Edits to an antibody Fv against an Aureivirga TraQ protein

The target was a TraQ conjugal transfer family protein from Aureivirga.

Target (residues unprefixed): MRKYMIYLVLSVLFLMSCNSDDENPNFSITASYYQNIIVNTDTEIEVLIIPVENSIDSVYYYSYQLNGAGQVRIKDGDELQPGDEFETERLTSAFIFTPTQLGANYLNFTIHNNNSSREFEIFYDVIAE

Starting Fv (heavy chain H:, light chain L:, each numbered sequentially): VH: EVQLVESGGGLVKPGGSLKLSCTASGFIFKIWDMSWVRQTPEKRLEWVAFISKGGSKKYYPDTVKGRFTISRDNAENTLYLQMSSLKSEDTAIYYCARLQAKTLAYWGLGTTLTVSS VL: DIQMTQSPSSLSASLGGRVTITCKASQDISYRAAWYQHKPGKGPRLLIHYATSLQPGIPSRFSGSGSGRDYSFSISNLEPEDVATYYCLQFYSGFSFGAGTKLELK

All structures and binding outcomes were computed predictions, not measurements.

(1) The first candidate carried H:Q100→Y in CDR-H3, where glutamine only grazed S63 and E119. The resulting complex was likely far tighter than the starting one. Tyrosine hydrogen-bonded to S63 and packed against Q65 and T110, suggesting that its ring covered strand surface that glutamine had left open while its hydroxyl reached a polar partner. This candidate became the parent.

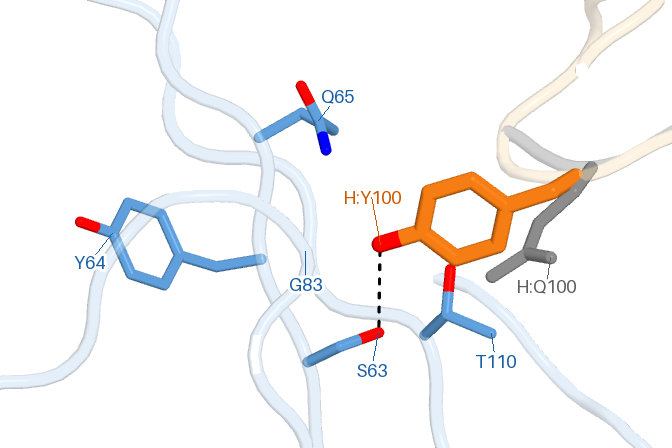
H:Q100→Y near S63, Q65 and T110, with the old side chain gray, the new one orange and target residues blue. These views use one predicted model apiece and draw its polar contacts as dashes; the text follows the consensus of the predictions, so the two can differ.

(2) This candidate combined H:S56→P, L:Y31→F and L:Y50→F. In CDR-H2, H:S56 brushed D22. L:Y31 in CDR-L1 lay against N67 and Y106 and hydrogen-bonded to E121, while L:Y50 in CDR-L2 lay against Q65 and N108, hydrogen-bonding to the latter. According to the model, the edits likely enhanced binding. Proline rested on D22, both phenylalanines kept their packing without those hydrogen bonds, and L:F50 also reached Y106. Added packing may have outweighed the lost bonds, although no edit was isolated. All three were carried forward.

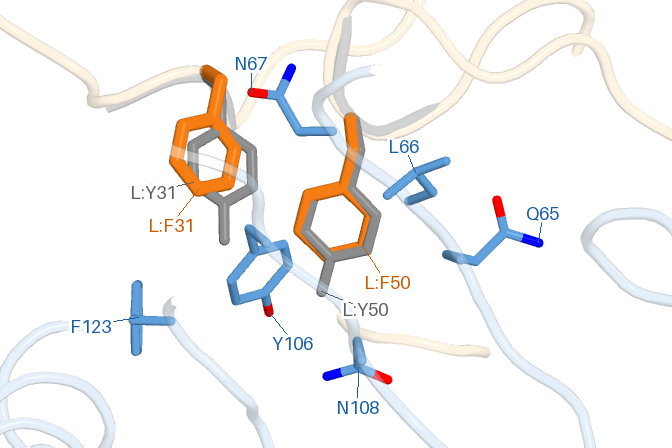
L:Y31→F and L:Y50→F near Q65, N67, Y106 and N108, with the old binder overlaid on the new pose.

(3) The edits were L:F31→I, L:T52→L and L:S93→L. L:F31 contacted N67 and Y106, L:T52 skimmed L66 through G68, and L:S93 had no lasting contact. Applied together, they yielded a much looser predicted binder and were dropped. Isoleucine kept the same partners, L:L52 met N67, and L:L93 remained unengaged, but L:S53 lost its hydrogen bond to the L66 backbone. That loss, or removal of the aromatic ring, may have been responsible.

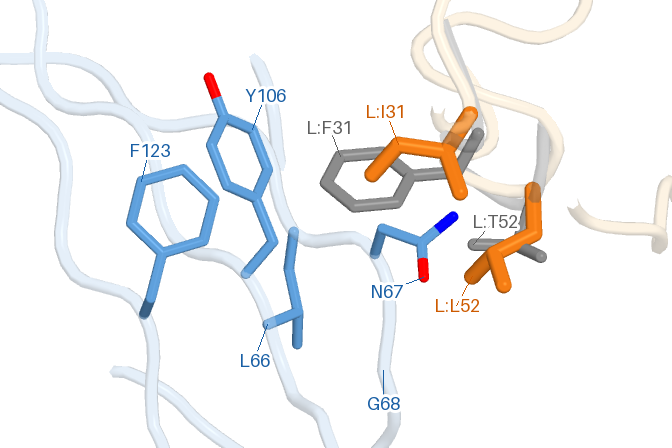
L:F31→I and L:T52→L near L66, N67, G68 and Y106.

(4) H:Y100→L replaced the tyrosine that engaged S63, Q65 and T110. With this edit, the modelled complex seemed more loosely bound, and the parent was retained. Leucine kept only T110. Although contacts with S117 and D21 formed elsewhere, they apparently could not compensate for a shorter side chain with no hydroxyl to offer S63.

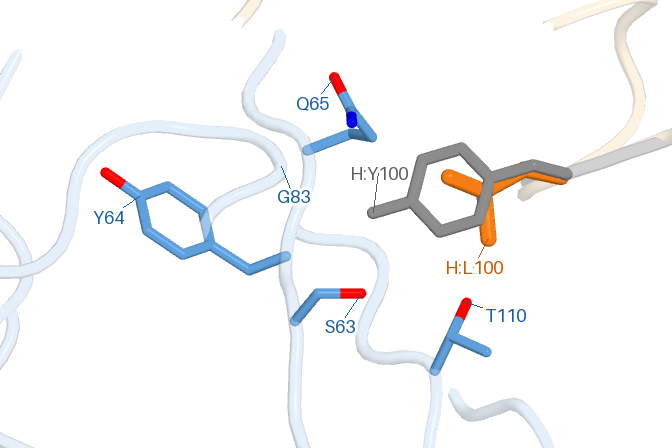
H:Y100→L near S63, Q65 and T110.

(5) L:L54→M altered a CDR-L2 residue in glancing contact with P82. Against the parent, it likely tied on binding and was not kept. Methionine also only grazed P82, so exchanging these hydrophobic side chains probably changed little at the interface.

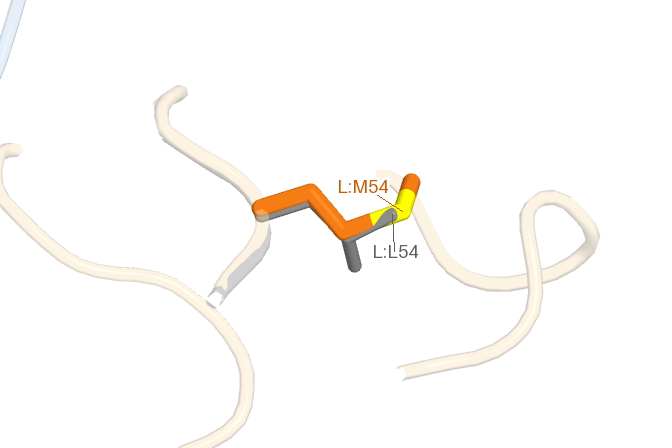
L:L54→M, with no target residue near enough to draw.

(6) L:R32→K and L:T52→S changed an arginine salt-bridged to E121 and the threonine beside L66 through G68. The complex bearing them was likely much looser than the parent's, and both were discarded. Lysine preserved the salt bridge, serine hydrogen-bonded to the G68 backbone, and L:S53 bonded to Q65, while L:F50 lost Y106. These modest shifts did not explain so large a decline.

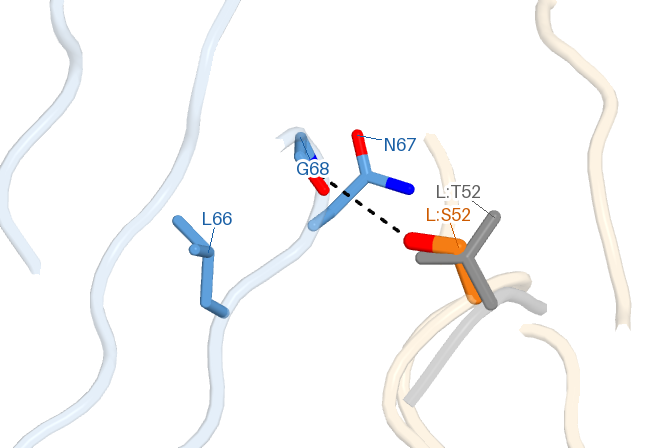
L:T52→S near L66, N67 and G68.

(7) This candidate carried H:S52→T, H:P56→G and L:F91→Y. H:S52 hydrogen-bonded to D22, H:P56 rested on it, and L:F91 lacked a steady partner. The model indicated that the edits likely diminished binding greatly, so the parent stood. Threonine kept the bond and added S20, and tyrosine brushed target residue L15, but glycine lost D22. L:F50 also exchanged packing against N108 for N67. Glycine may have made CDR-H2 too flexible, though its effect could not be separated from the others.

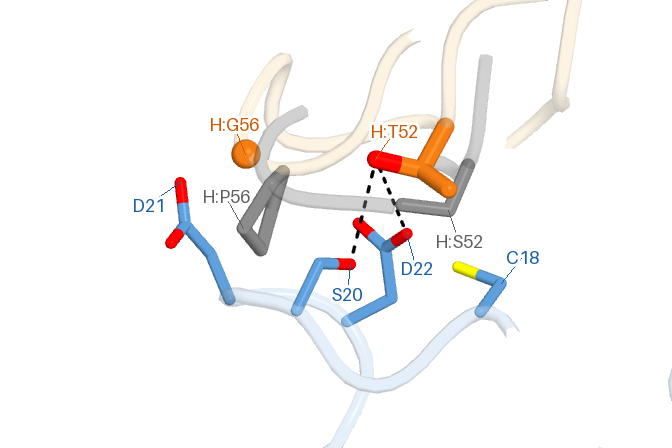
H:S52→T and H:P56→G near S20, D21 and D22.

(8) H:Y59→H, H:Y100→L and L:F31→L were combined. H:Y59 made no persistent contact, H:Y100 engaged S63, Q65 and T110, and L:F31 met N67 and Y106. These edits yielded a far looser predicted binder and were rejected. The complex could not be modelled reliably, leaving the new contacts unknown. Because H:Y100→L alone had cost less, the other edits probably added to the harm.

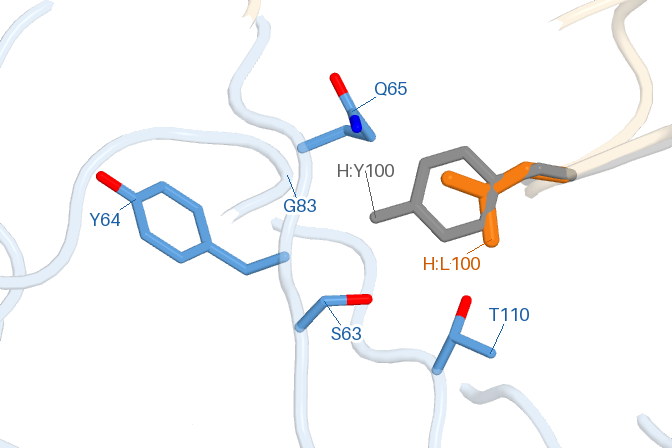
H:Y100→L with S63, Y64, Q65 and T110.

(9) H:Y59→W and L:F50→W enlarged an unengaged tyrosine and the ring lying on Q65, Y106 and N108. With both, the computed complex seemed much more loosely bound, and neither was kept. H:W59 reached M16, and L:W50 added packing against N67 and E121. The extra contacts did not account for the result, though the bulky indoles may have strained the fit.

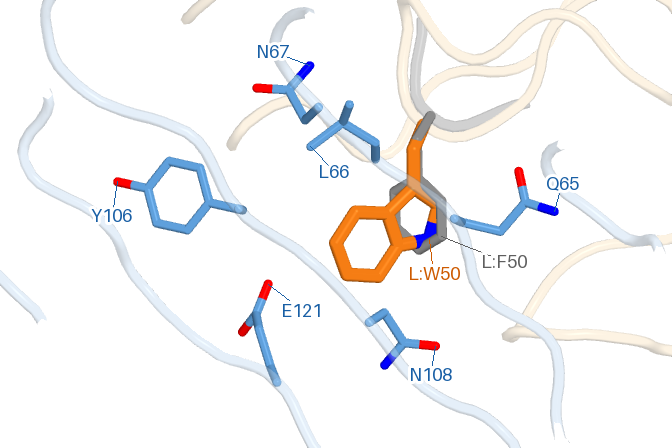
L:F50→W near Q65, N67, Y106, N108 and E121.

(10) L:F31→Y and L:F50→Y restored hydroxyls to the rings covering Q65, N67, Y106 and N108, while L:F95→Y changed a residue without stable contact. Against the parent, the candidate likely lost on binding and was set aside. L:Y31 regained its bond to E121, L:Y50 lost Y106, and L:Y95 found no partner. Together with candidate 2, this suggested that the patch preferred phenylalanine at one or both positions, although L:F95→Y could have contributed.

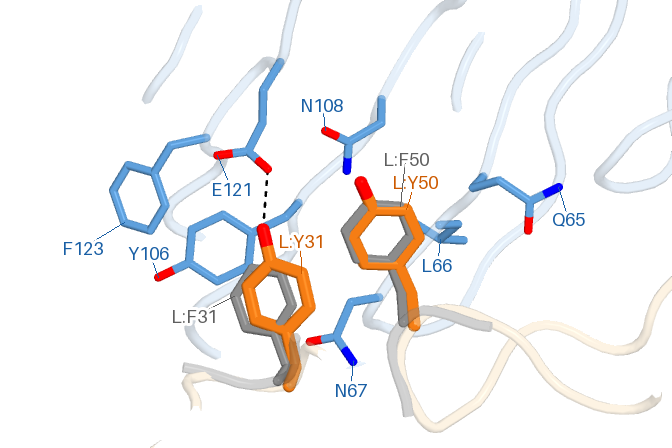
L:F31→Y and L:F50→Y near N67, Y106, N108 and E121.

(11) H:Y100→K and L:F50→Y changed two rings that shared Q65, the first also contacting S63 and T110, the second Y106 and N108. The edited complex was likely far looser than that of the parent, which was retained. No dependable binding geometry emerged. A flexible, charged lysine was plausibly a poor substitute for a ring on this uncharged patch, but the two effects were not separated.

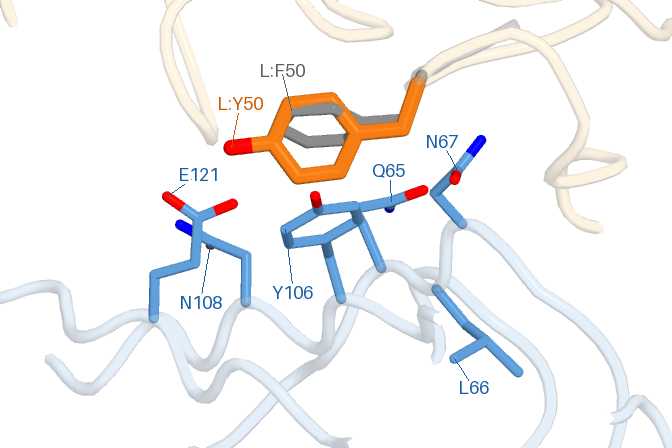
L:F50→Y near Q65, Y106 and N108.

(12) H:D33→E lengthened a CDR-H1 residue with no regular partner, and L:L54→G removed the side chain at a position grazing P82. According to the model, the pair likely enhanced binding, and this candidate became the parent. Glutamate just reached N19, and glycine still brushed P82. Elsewhere, H:K30 packed against N115, and H:I31 and H:K53 gained hydrogen bonds to S117. The benefit may therefore have come indirectly, through resettled loops, and could not be assigned to either edit.

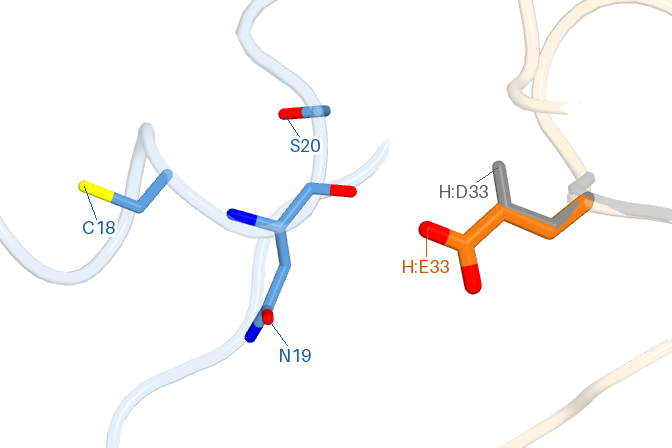
H:D33→E near C18, N19 and S20.

(13) L:P56→I replaced a CDR-L2 proline resting on G83. It yielded a binder predicted to be about equivalent to the parent and was not adopted. Isoleucine packed against Q81 and D84 and formed a main-chain hydrogen bond with P82. These gains may merely have offset the loss of proline's rigidity and its G83 contact.

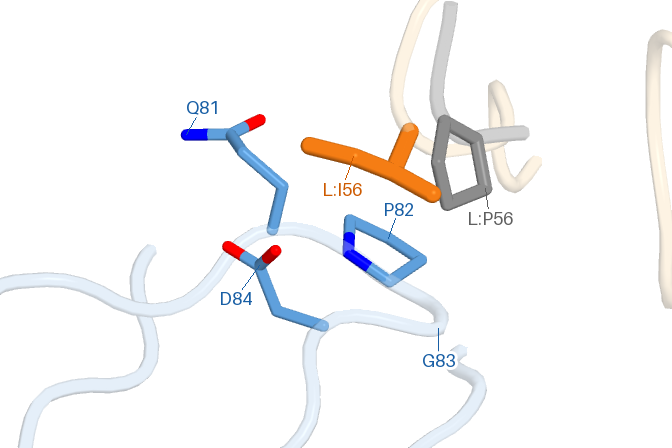
L:P56→I near Q81, P82, G83 and D84.

(14) H:L99→I changed a CDR-H3 residue lacking sustained target contact. With it, the modelled complex seemed about as tightly bound, and the parent stayed. Isoleucine was equally unengaged, which probably explained the tie, although H:K57 no longer packed against D21.

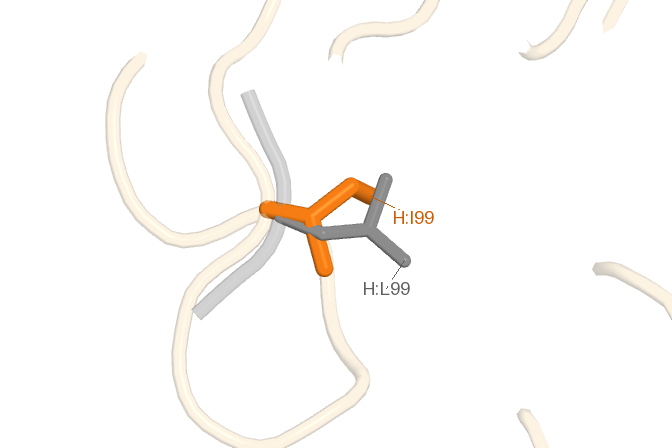
H:L99→I, with no target residue within drawing range.

(15) H:Y100→M replaced the tyrosine bonded to S63 and lying across Q65 and T110. Against the parent, it likely lost on binding by a wide margin and was discarded. Methionine only skimmed Q65, and a new salt bridge from H:K102 to E121 did not compensate. The site apparently needed a flat, hydroxyl-bearing ring more than hydrophobicity alone.

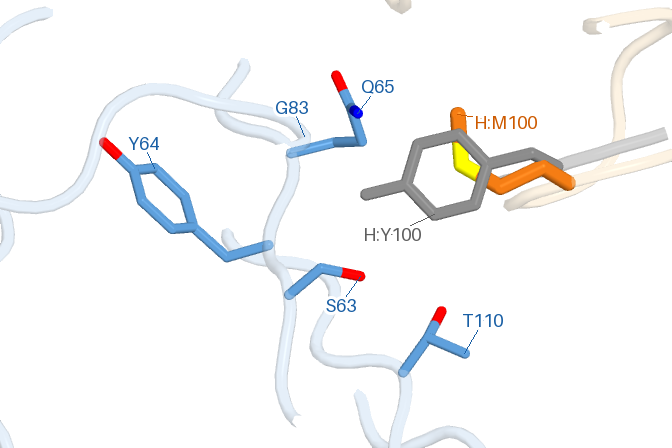
H:Y100→M near S63, Q65 and T110.

The best design was candidate 12, predicted to bind far more tightly than the starting Fv. It carried H:D33→E, H:S56→P, H:Q100→Y, L:Y31→F, L:Y50→F and L:L54→G.

Final Fv: VH: EVQLVESGGGLVKPGGSLKLSCTASGFIFKIWEMSWVRQTPEKRLEWVAFISKGGPKKYYPDTVKGRFTISRDNAENTLYLQMSSLKSEDTAIYYCARLYAKTLAYWGLGTTLTVSS VL: DIQMTQSPSSLSASLGGRVTITCKASQDISFRAAWYQHKPGKGPRLLIHFATSGQPGIPSRFSGSGSGRDYSFSISNLEPEDVATYYCLQFYSGFSFGAGTKLELK

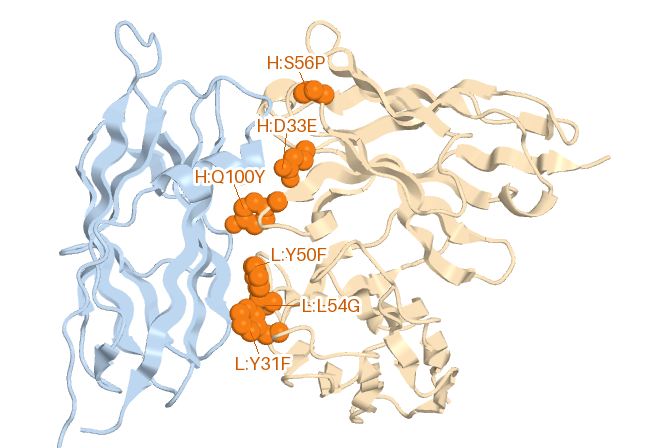
The final complex, with the target pale blue, the binder pale orange and side chains that differ from the start as orange spheres.

The predictions most clearly favored tyrosine at H:100, bonded to S63 and covering Q65 and T110, over glutamine, leucine or methionine. On the weaker evidence of combined edits, they favored phenylalanines at L:31 and L:50 around Y106, proline at H:56 against D22, and H:E33 paired with L:G54. Unedited residues completed the modelled interface: CDR-H1 packed around H112 and N114 through S117, CDR-H2 bonded to the acidic D22 and E23, H:K102 paired with E119, and CDR-L2 bonded to Q65 and the L66 backbone. The predictions disfavored combinations that placed aliphatic residues at L:31, tryptophan or tyrosine at L:50, or glycine at H:56, or that replaced L:T52. Additional contacts alone did not ensure tighter predicted binding.